Nanobody mutations against a Rap1a immunity protein domain

The target is a Rap1a immunity protein domain-containing protein from Hyphomicrobiales. Its largely helical site mixes hydrophobic side chains with acidic and basic ones, so a binder must cover nonpolar surface without burying charges unpaired. None of these nanobodies has been made or assayed; all structures and outcomes are computed.

Target sequence: MPHLPRLSSGRSQALGLALSLLAGTQANAQSAGDVLDKMTPEQSTSYINGVVEGLAYARWLQDKPDRTGMACIYDWNYGDDAKANSRRLIAWLERHPDKPVGALVHTLIKKDCGA

Starting nanobody: EVQLLESGGGLVQPGGSLRLSCAASGRTRTVHGMAWFRQAPGKERELVSEILLLDVTNYADSVKGRFTISRDNSKNTLYLQMNSLKPEDTAVYYCNAKKYSGSSKYDYWGQGTLVTVSS

Backbone model:
Amino acid sequence: MPHLPRLSSGRSQALGLALSLLAGTQANAQSAGDVLDKMTPEQSTSYINGVVEGLAYARWLQDKPDRTGMACIYDWNYGDDAKANSRRLIAWLERHPDKPVGALVHTLIKKDCGA
Amino acid sequence: EVQLLESGGGLVQPGGSLRLSCAASGRTRTVHGMAWFRQAPGKERELVSEILLLDVTNYADSVKGRFTISRDNSKNTLYLQMNSLKPEDTAVYYCNAKKYSGSSKYDYWGQGTLVTVSS
Repeated sequence: MPHLPRLSSGRSQALGLALSLLAGTQANAQSAGDVLDKMTPEQSTSYINGVVEGLAYARWLQDKPDRTGMACIYDWNYGDDAKANSRRLIAWLERHPDKPVGALVHTLIKKDCGA
Repeated sequence: EVQLLESGGGLVQPGGSLRLSCAASGRTRTVHGMAWFRQAPGKERELVSEILLLDVTNYADSVKGRFTISRDNSKNTLYLQMNSLKPEDTAVYYCNAKKYSGSSKYDYWGQGTLVTVSS
């Protein structure tokens, strides 16, 4: 087991320092606006496909050994309806520039492939 | 901040072919969508074809099967291959690029190239 760091006896100074460090350094998920405004088309495509494949793997971990949900998600992005699904996703990204891409993709996949 | 220059228009007989080009310059790195529009005399500008993010393509019903849109990102150039041309395809053809800045969506337009299809 890793050892917890020992805190000094200076109560107010130690607490103030720890809180200030935590407040300044949070990473955030890429928003729809980040994908549309700050990425090249190639970067945006790679990011979106990565999100979809991550959701598919997470669905398999939840459902194993049943692969039906994971297969639906792969077909959603790469199957016969992929063009129509991508069109719906693009419209959704444009409408919600402040939302994380993962949340927007998940919403459409849940609608089409269930929970 | 994005400049678009169309070329390849001209006079052609019905059944003929033309290839339009649109060279994009300026801040093109984050241009996610490009399109061809056309405007015939006395009519409103209409979408002919577009390429969106994820390589999604769309075509107007009137050109589907005859026109093919393509994009070469290494040259920042959009193409429209027009086959089996009809007199009703006569119009000024405009290149369009779509870009975002923050939450705002912007369209950039070229000056157009004239396509005339006549007997």

Numbering runs sequentially along each chain rather than by an antibody scheme. Mutated residues belong to the binder, and the partners they contact belong to the target. The baseline is the best design so far.

Trial 1. Asparagine 58 to aspartate changes a CDR2 residue that hydrogen-bonds to Arg87. The model predicts greatly improved binding. Asp58 forms a salt bridge with Arg87, probably benefiting from added charge at nearly unchanged size. This variant becomes the baseline.

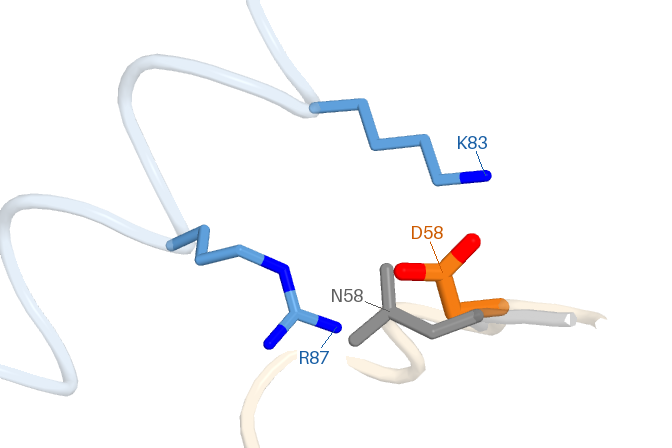
Asparagine 58 to aspartate, with the old side chain gray, the new one orange, and target Lys83 and Arg87 blue. In every panel, a dashed line is a polar contact in that particular model; the text counts only contacts that most of the models share.

Trial 2. Aspartate 58 to proline accompanies tyrosine 100 to phenylalanine. Asp58 pairs with Arg87, while Tyr100, in CDR3, packs against Leu36, Asp37 and Glu94 and hydrogen-bonds to Glu94. Predicted affinity comes out far behind the baseline. No reliable binding mode emerges. Proline removes the charge and constrains the backbone, a plausible cause, but the two effects cannot be separated.

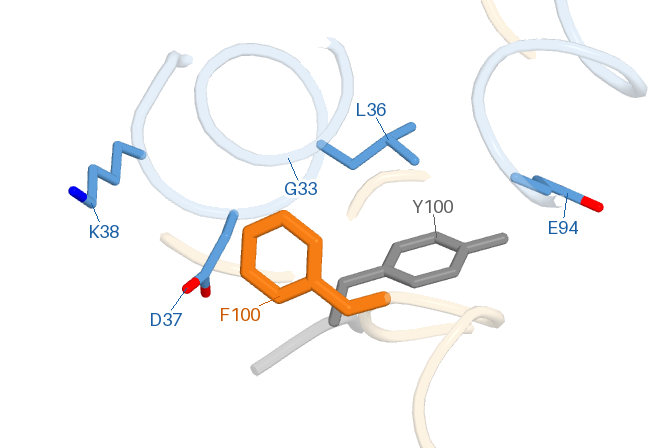
Tyrosine 100 to phenylalanine, with target Leu36, Asp37 and Glu94.

Trial 3. Arginine 29 to alanine is paired with leucine 54 to phenylalanine. Arg29, in CDR1, rests on Thr40 and hydrogen-bonds to Gln43 and the Lys38 backbone; Leu54, in CDR2, contacts Thr45, Ile48 and Ser86. The pair is predicted to hinder binding severely. The placement is uncertain, and lost hydrogen bonds or crowding by the ring could each be responsible.

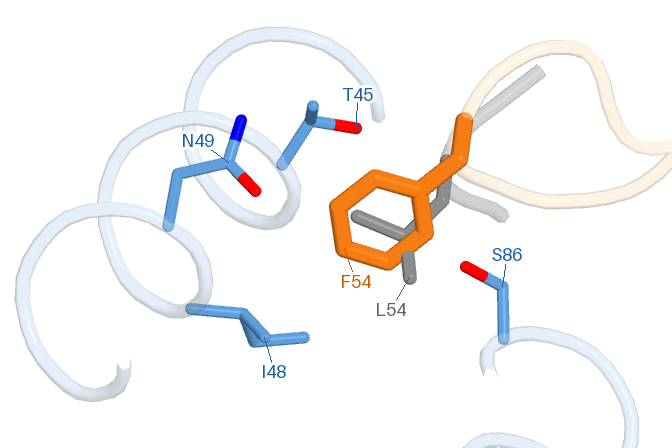
Leucine 54 to phenylalanine, with target Thr45, Ile48 and Ser86.

Trial 4. Arginine 29 to methionine comes with lysine 105 to asparagine. Arg29 holds the contacts just described, and Lys105, in CDR3, forms a salt bridge with Glu94. The variant is a weaker predicted binder than the baseline. Met29 keeps only the Thr40 packing, and Asn105 scarcely reaches Glu94. Either loss of polar contacts may contribute.

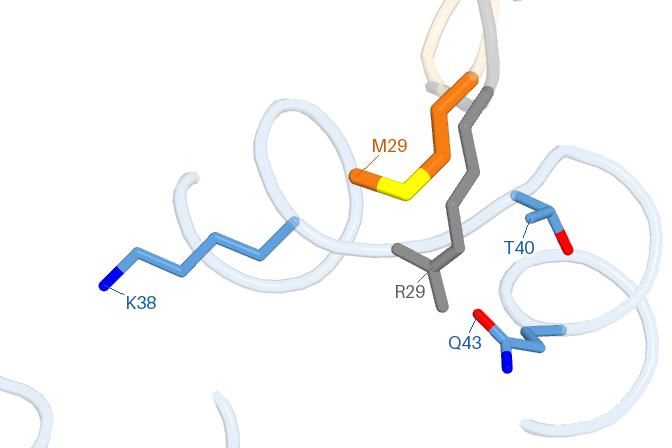
Arginine 29 to methionine, with target Lys38, Thr40 and Gln43.

Trial 5. Tyrosine 100 to arginine replaces the ring lying against Leu36, Asp37 and Glu94. The modeled complex suggests looser binding than the baseline. Arg100 still packs on Leu36 and Glu94 and gains a salt bridge with Asp37, but the hydrogen bond to Glu94 disappears, as does the one from the binder's Gly102 backbone to Asp37. The new ion pair apparently fails to compensate.

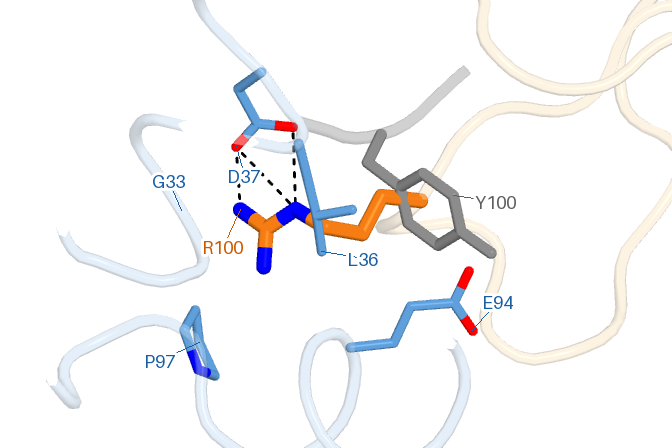
Tyrosine 100 to arginine, with target Leu36, Asp37, Glu94 and Pro97.

Trial 6. Serine 101 to arginine enlarges a CDR3 residue that only grazes Asp37. Judged against the baseline, it confers diminished predicted binding. Arg101 also only grazes Asp37, forming no salt bridge. The contacts do not clearly explain the decline.

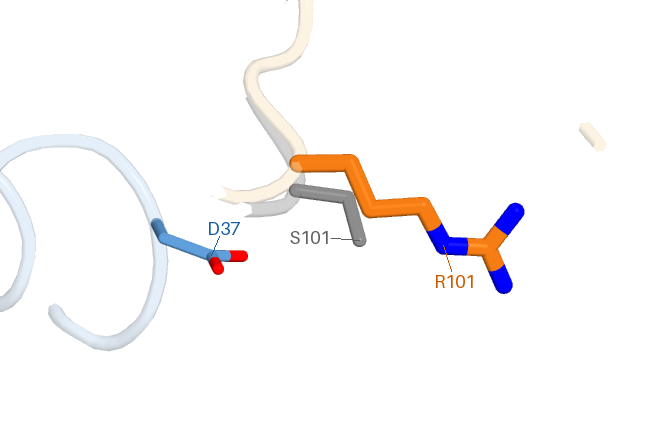
Serine 101 to arginine, with target Asp37.

Trial 7. Valine 56 to serine alters a CDR2 residue packed against Lys83 and Ile90. The model predicts sharply impaired binding. Ser56 leaves Ile90 and makes only faint contact with Lys83, Ser86 and Arg87. A small hydroxyl side chain probably cannot replace valine's nonpolar bulk here.

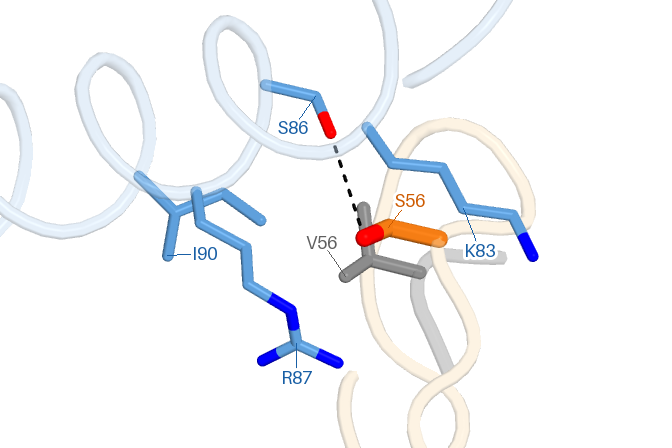
Valine 56 to serine, with target Lys83, Ser86, Arg87 and Ile90.

Trial 8. Leucine 53 to lysine changes the CDR2 residue that sits on Ile48 and Ile90. Computed affinity falls far behind the baseline. No dependable pose is found. Burying a charge against two isoleucines is the likely penalty.

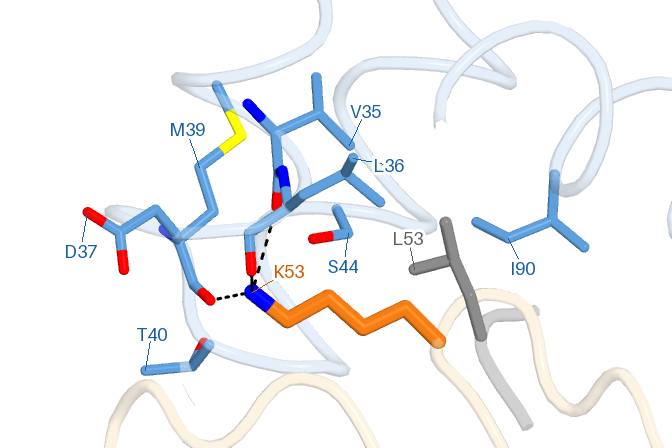
Leucine 53 to lysine, with target Leu36, Ser44 and Ile90.

Trial 9. Glutamate 50 to glutamine joins tyrosine 100 to arginine. Glu50, in CDR2, forms a salt bridge with Arg87; Tyr100 contacts Leu36, Asp37 and Glu94. Together they are predicted to hinder binding. Gln50 has no persistent partner, while Arg100 touches Leu36 and pairs with Asp37. Arg100 alone already fares worse, so the cost of neutralizing Glu50 is unclear.

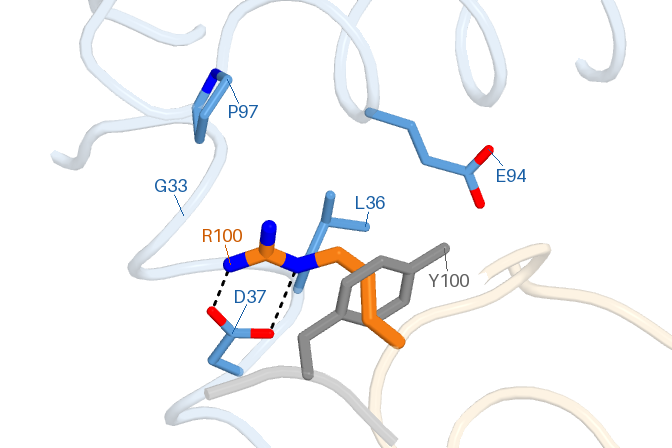
Tyrosine 100 to arginine, with target Leu36, Asp37 and Glu94.

Trial 10. Tyrosine 100 to lysine again replaces the ring beside Leu36, Asp37 and Glu94. This variant is a much weaker predicted binder than the baseline. Lys100 pairs with Asp37 but loses the packing on Leu36, which arginine retains. Covering Leu36 seems to matter more than matching the nearby negative charge.

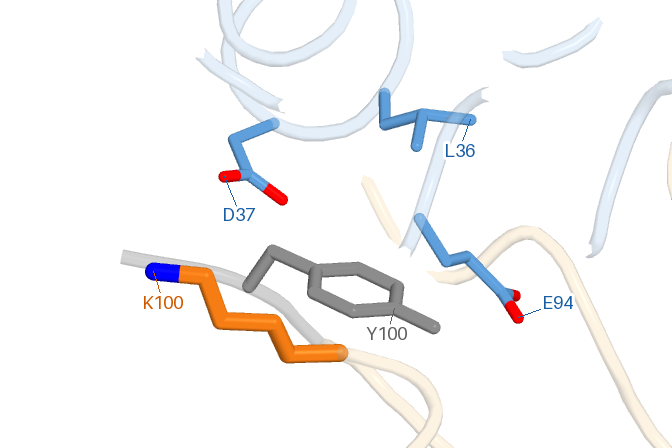
Tyrosine 100 to lysine, with target Leu36, Asp37 and Glu94.

Trial 11. Leucine 53 to phenylalanine is combined with tyrosine 100 to glutamine. Leu53 touches Ile48 and Ile90, and Tyr100 touches Leu36, Asp37 and Glu94. The modeled complex suggests tighter binding than the baseline. Phe53 keeps both isoleucines and adds Leu36, Pro41 and Ser44, whereas Gln100 retains only Leu36. Broader packing by the ring is a plausible reason, though neither mutation is tested alone. Both enter the baseline.

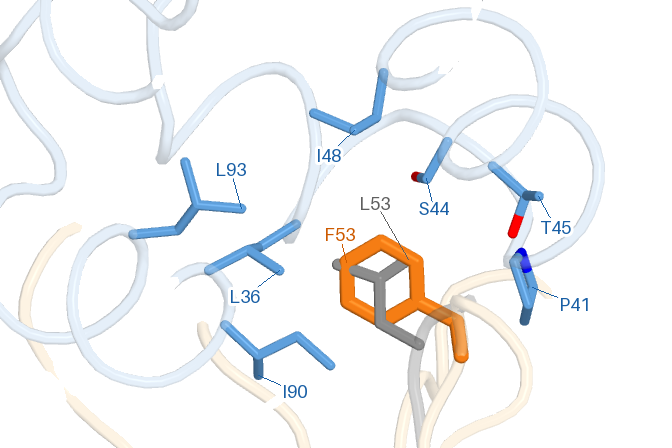
Leucine 53 to phenylalanine, with target Leu36, Pro41, Ser44, Ile48 and Ile90.

Trial 12. Aspartate 55 to glycine removes a CDR2 side chain at a position that only brushes Lys83. It confers essentially no change in predicted binding. Gly55 brushes Lys83 too, suggesting that the carboxylate contributes little. The baseline keeps Asp55.

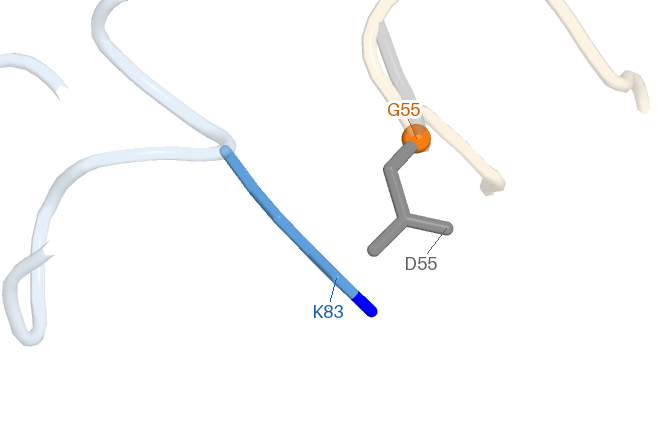
Aspartate 55 to glycine, with target Lys83.

Trial 13. Phenylalanine 53 to histidine accompanies aspartate 58 to glutamate. Phe53 spans Leu36, Pro41, Ser44, Ile48 and Ile90, and Asp58 rests against Arg87 in this baseline. The model predicts heavily impaired binding. It yields no trustworthy pose. A polar ring may suit the hydrophobic patch poorly, or the longer acid may fit badly beside Arg87.

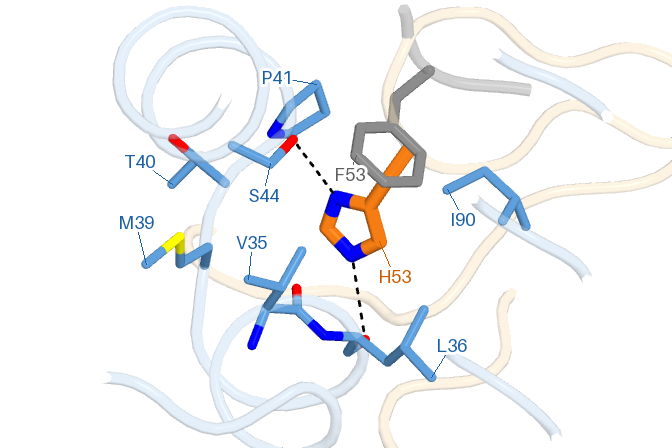
Phenylalanine 53 to histidine, with target Leu36, Pro41, Ser44 and Ile90.

Trial 14. Histidine 32 to lysine, glutamine 100 to phenylalanine and lysine 105 to leucine are made together. His32, in CDR1, packs on Leu36 and Pro41 and hydrogen-bonds to Ser44 and the backbone of Val35 and Leu36. Gln100 touches Leu36, and Lys105 pairs with Glu94. Predicted affinity comes out ahead of the baseline. Lys32 hydrogen-bonds to the backbone of Val35, Leu36 and Met39 and lies against Leu36, Pro41 and Ser44. Phe100 covers Leu36, Glu94 and Pro97, while Leu105 hardly meets Glu94. An amine among backbone carbonyls and wider aromatic packing may both help, but neither is isolated. All three mutations are carried forward.

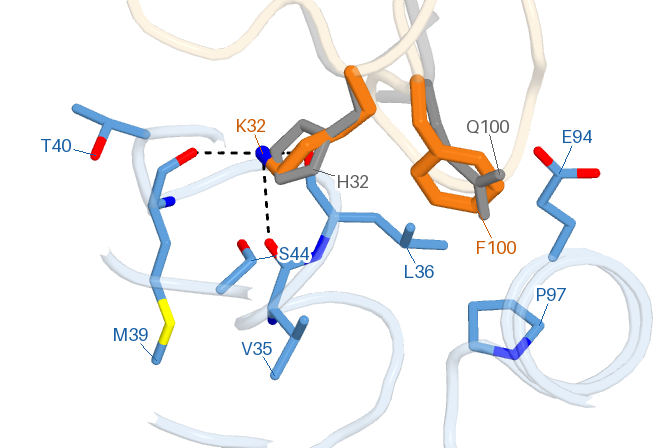
Histidine 32 to lysine and glutamine 100 to phenylalanine, with target Val35, Leu36, Met39, Glu94 and Pro97.

Trial 15. Lysine 32 to arginine comes with serine 101 to threonine. Lys32 bonds to the backbone of Val35, Leu36 and Met39; Ser101 skims Asp37. The pair is predicted to hinder binding greatly. Arg32 loses those hydrogen bonds and keeps only packing on Leu36, while Thr101 still skims Asp37. The broad guanidinium may not fit where lysine and histidine do, although threonine could share the blame.

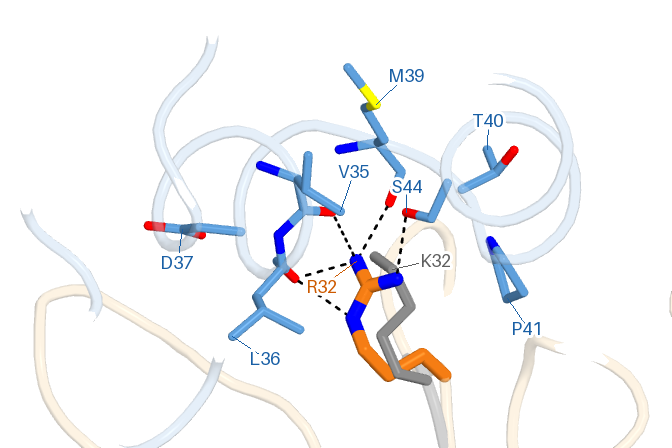
Lysine 32 to arginine, with target Val35, Leu36, Met39 and Ser44.

Trial 16. Leucine 105 to serine shrinks a residue in marginal contact with Glu94. The variant is a far weaker predicted binder than the baseline. Ser105 has no lasting partner, and the binder's Lys32 loses its contacts with Val35 and Ser44. The slight direct contact cannot explain so large an effect; altered CDR3 support is one possibility.

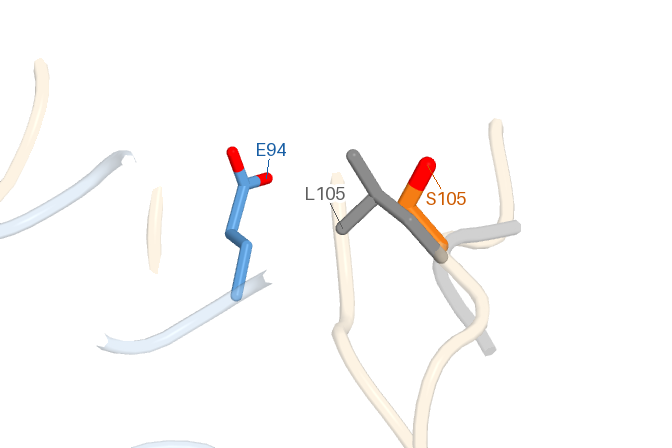
Leucine 105 to serine, with target Glu94.

The best design is that of trial 14, carrying Lys32, Phe53, Asp58, Phe100 and Leu105. It has a confidently modeled interface and is predicted to bind far better than the starting nanobody.

Final nanobody: EVQLLESGGGLVQPGGSLRLSCAASGRTRTVKGMAWFRQAPGKERELVSEILFLDVTDYADSVKGRFTISRDNSKNTLYLQMNSLKPEDTAVYYCNAKKFSGSSLYDYWGQGTLVTVSS

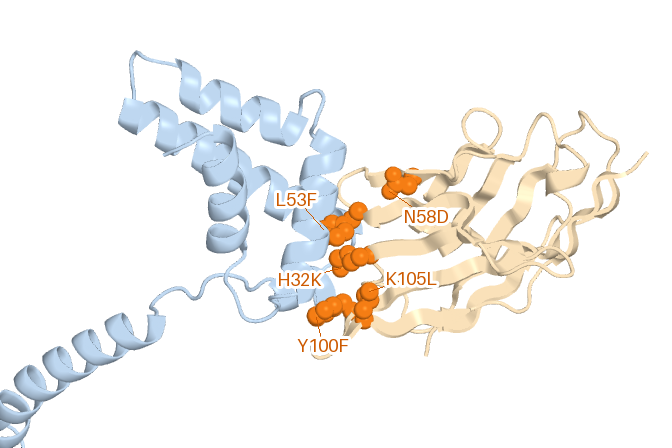
The final complex, with the target pale blue, the binder pale orange, and side chains that differ from the start as orange spheres.

The predictions favor a hydrophobic CDR2 core: phenylalanine at 53 over target Leu36, Pro41, Ile48 and Ile90, flanked by binder Leu54 and Val56. Around it, they favor aspartate at 58 facing target Arg87, lysine at 32 bonding to the backbone of target Val35, Leu36 and Met39, and an uncharged ring at 100 covering target Leu36 and Glu94. Binder Arg29, which bonds to the target's Lys38 backbone, and Leu105 appear worth keeping, while position 55 tolerates glycine.

They disfavor lysine at 53, serine at 56 or 105, and positive charge at 100 or 101, even with target Asp37 nearby. Arginine at 32, histidine at 53, phenylalanine at 54, and proline or glutamate at 58 are also suspect, though each is seen only alongside another mutation.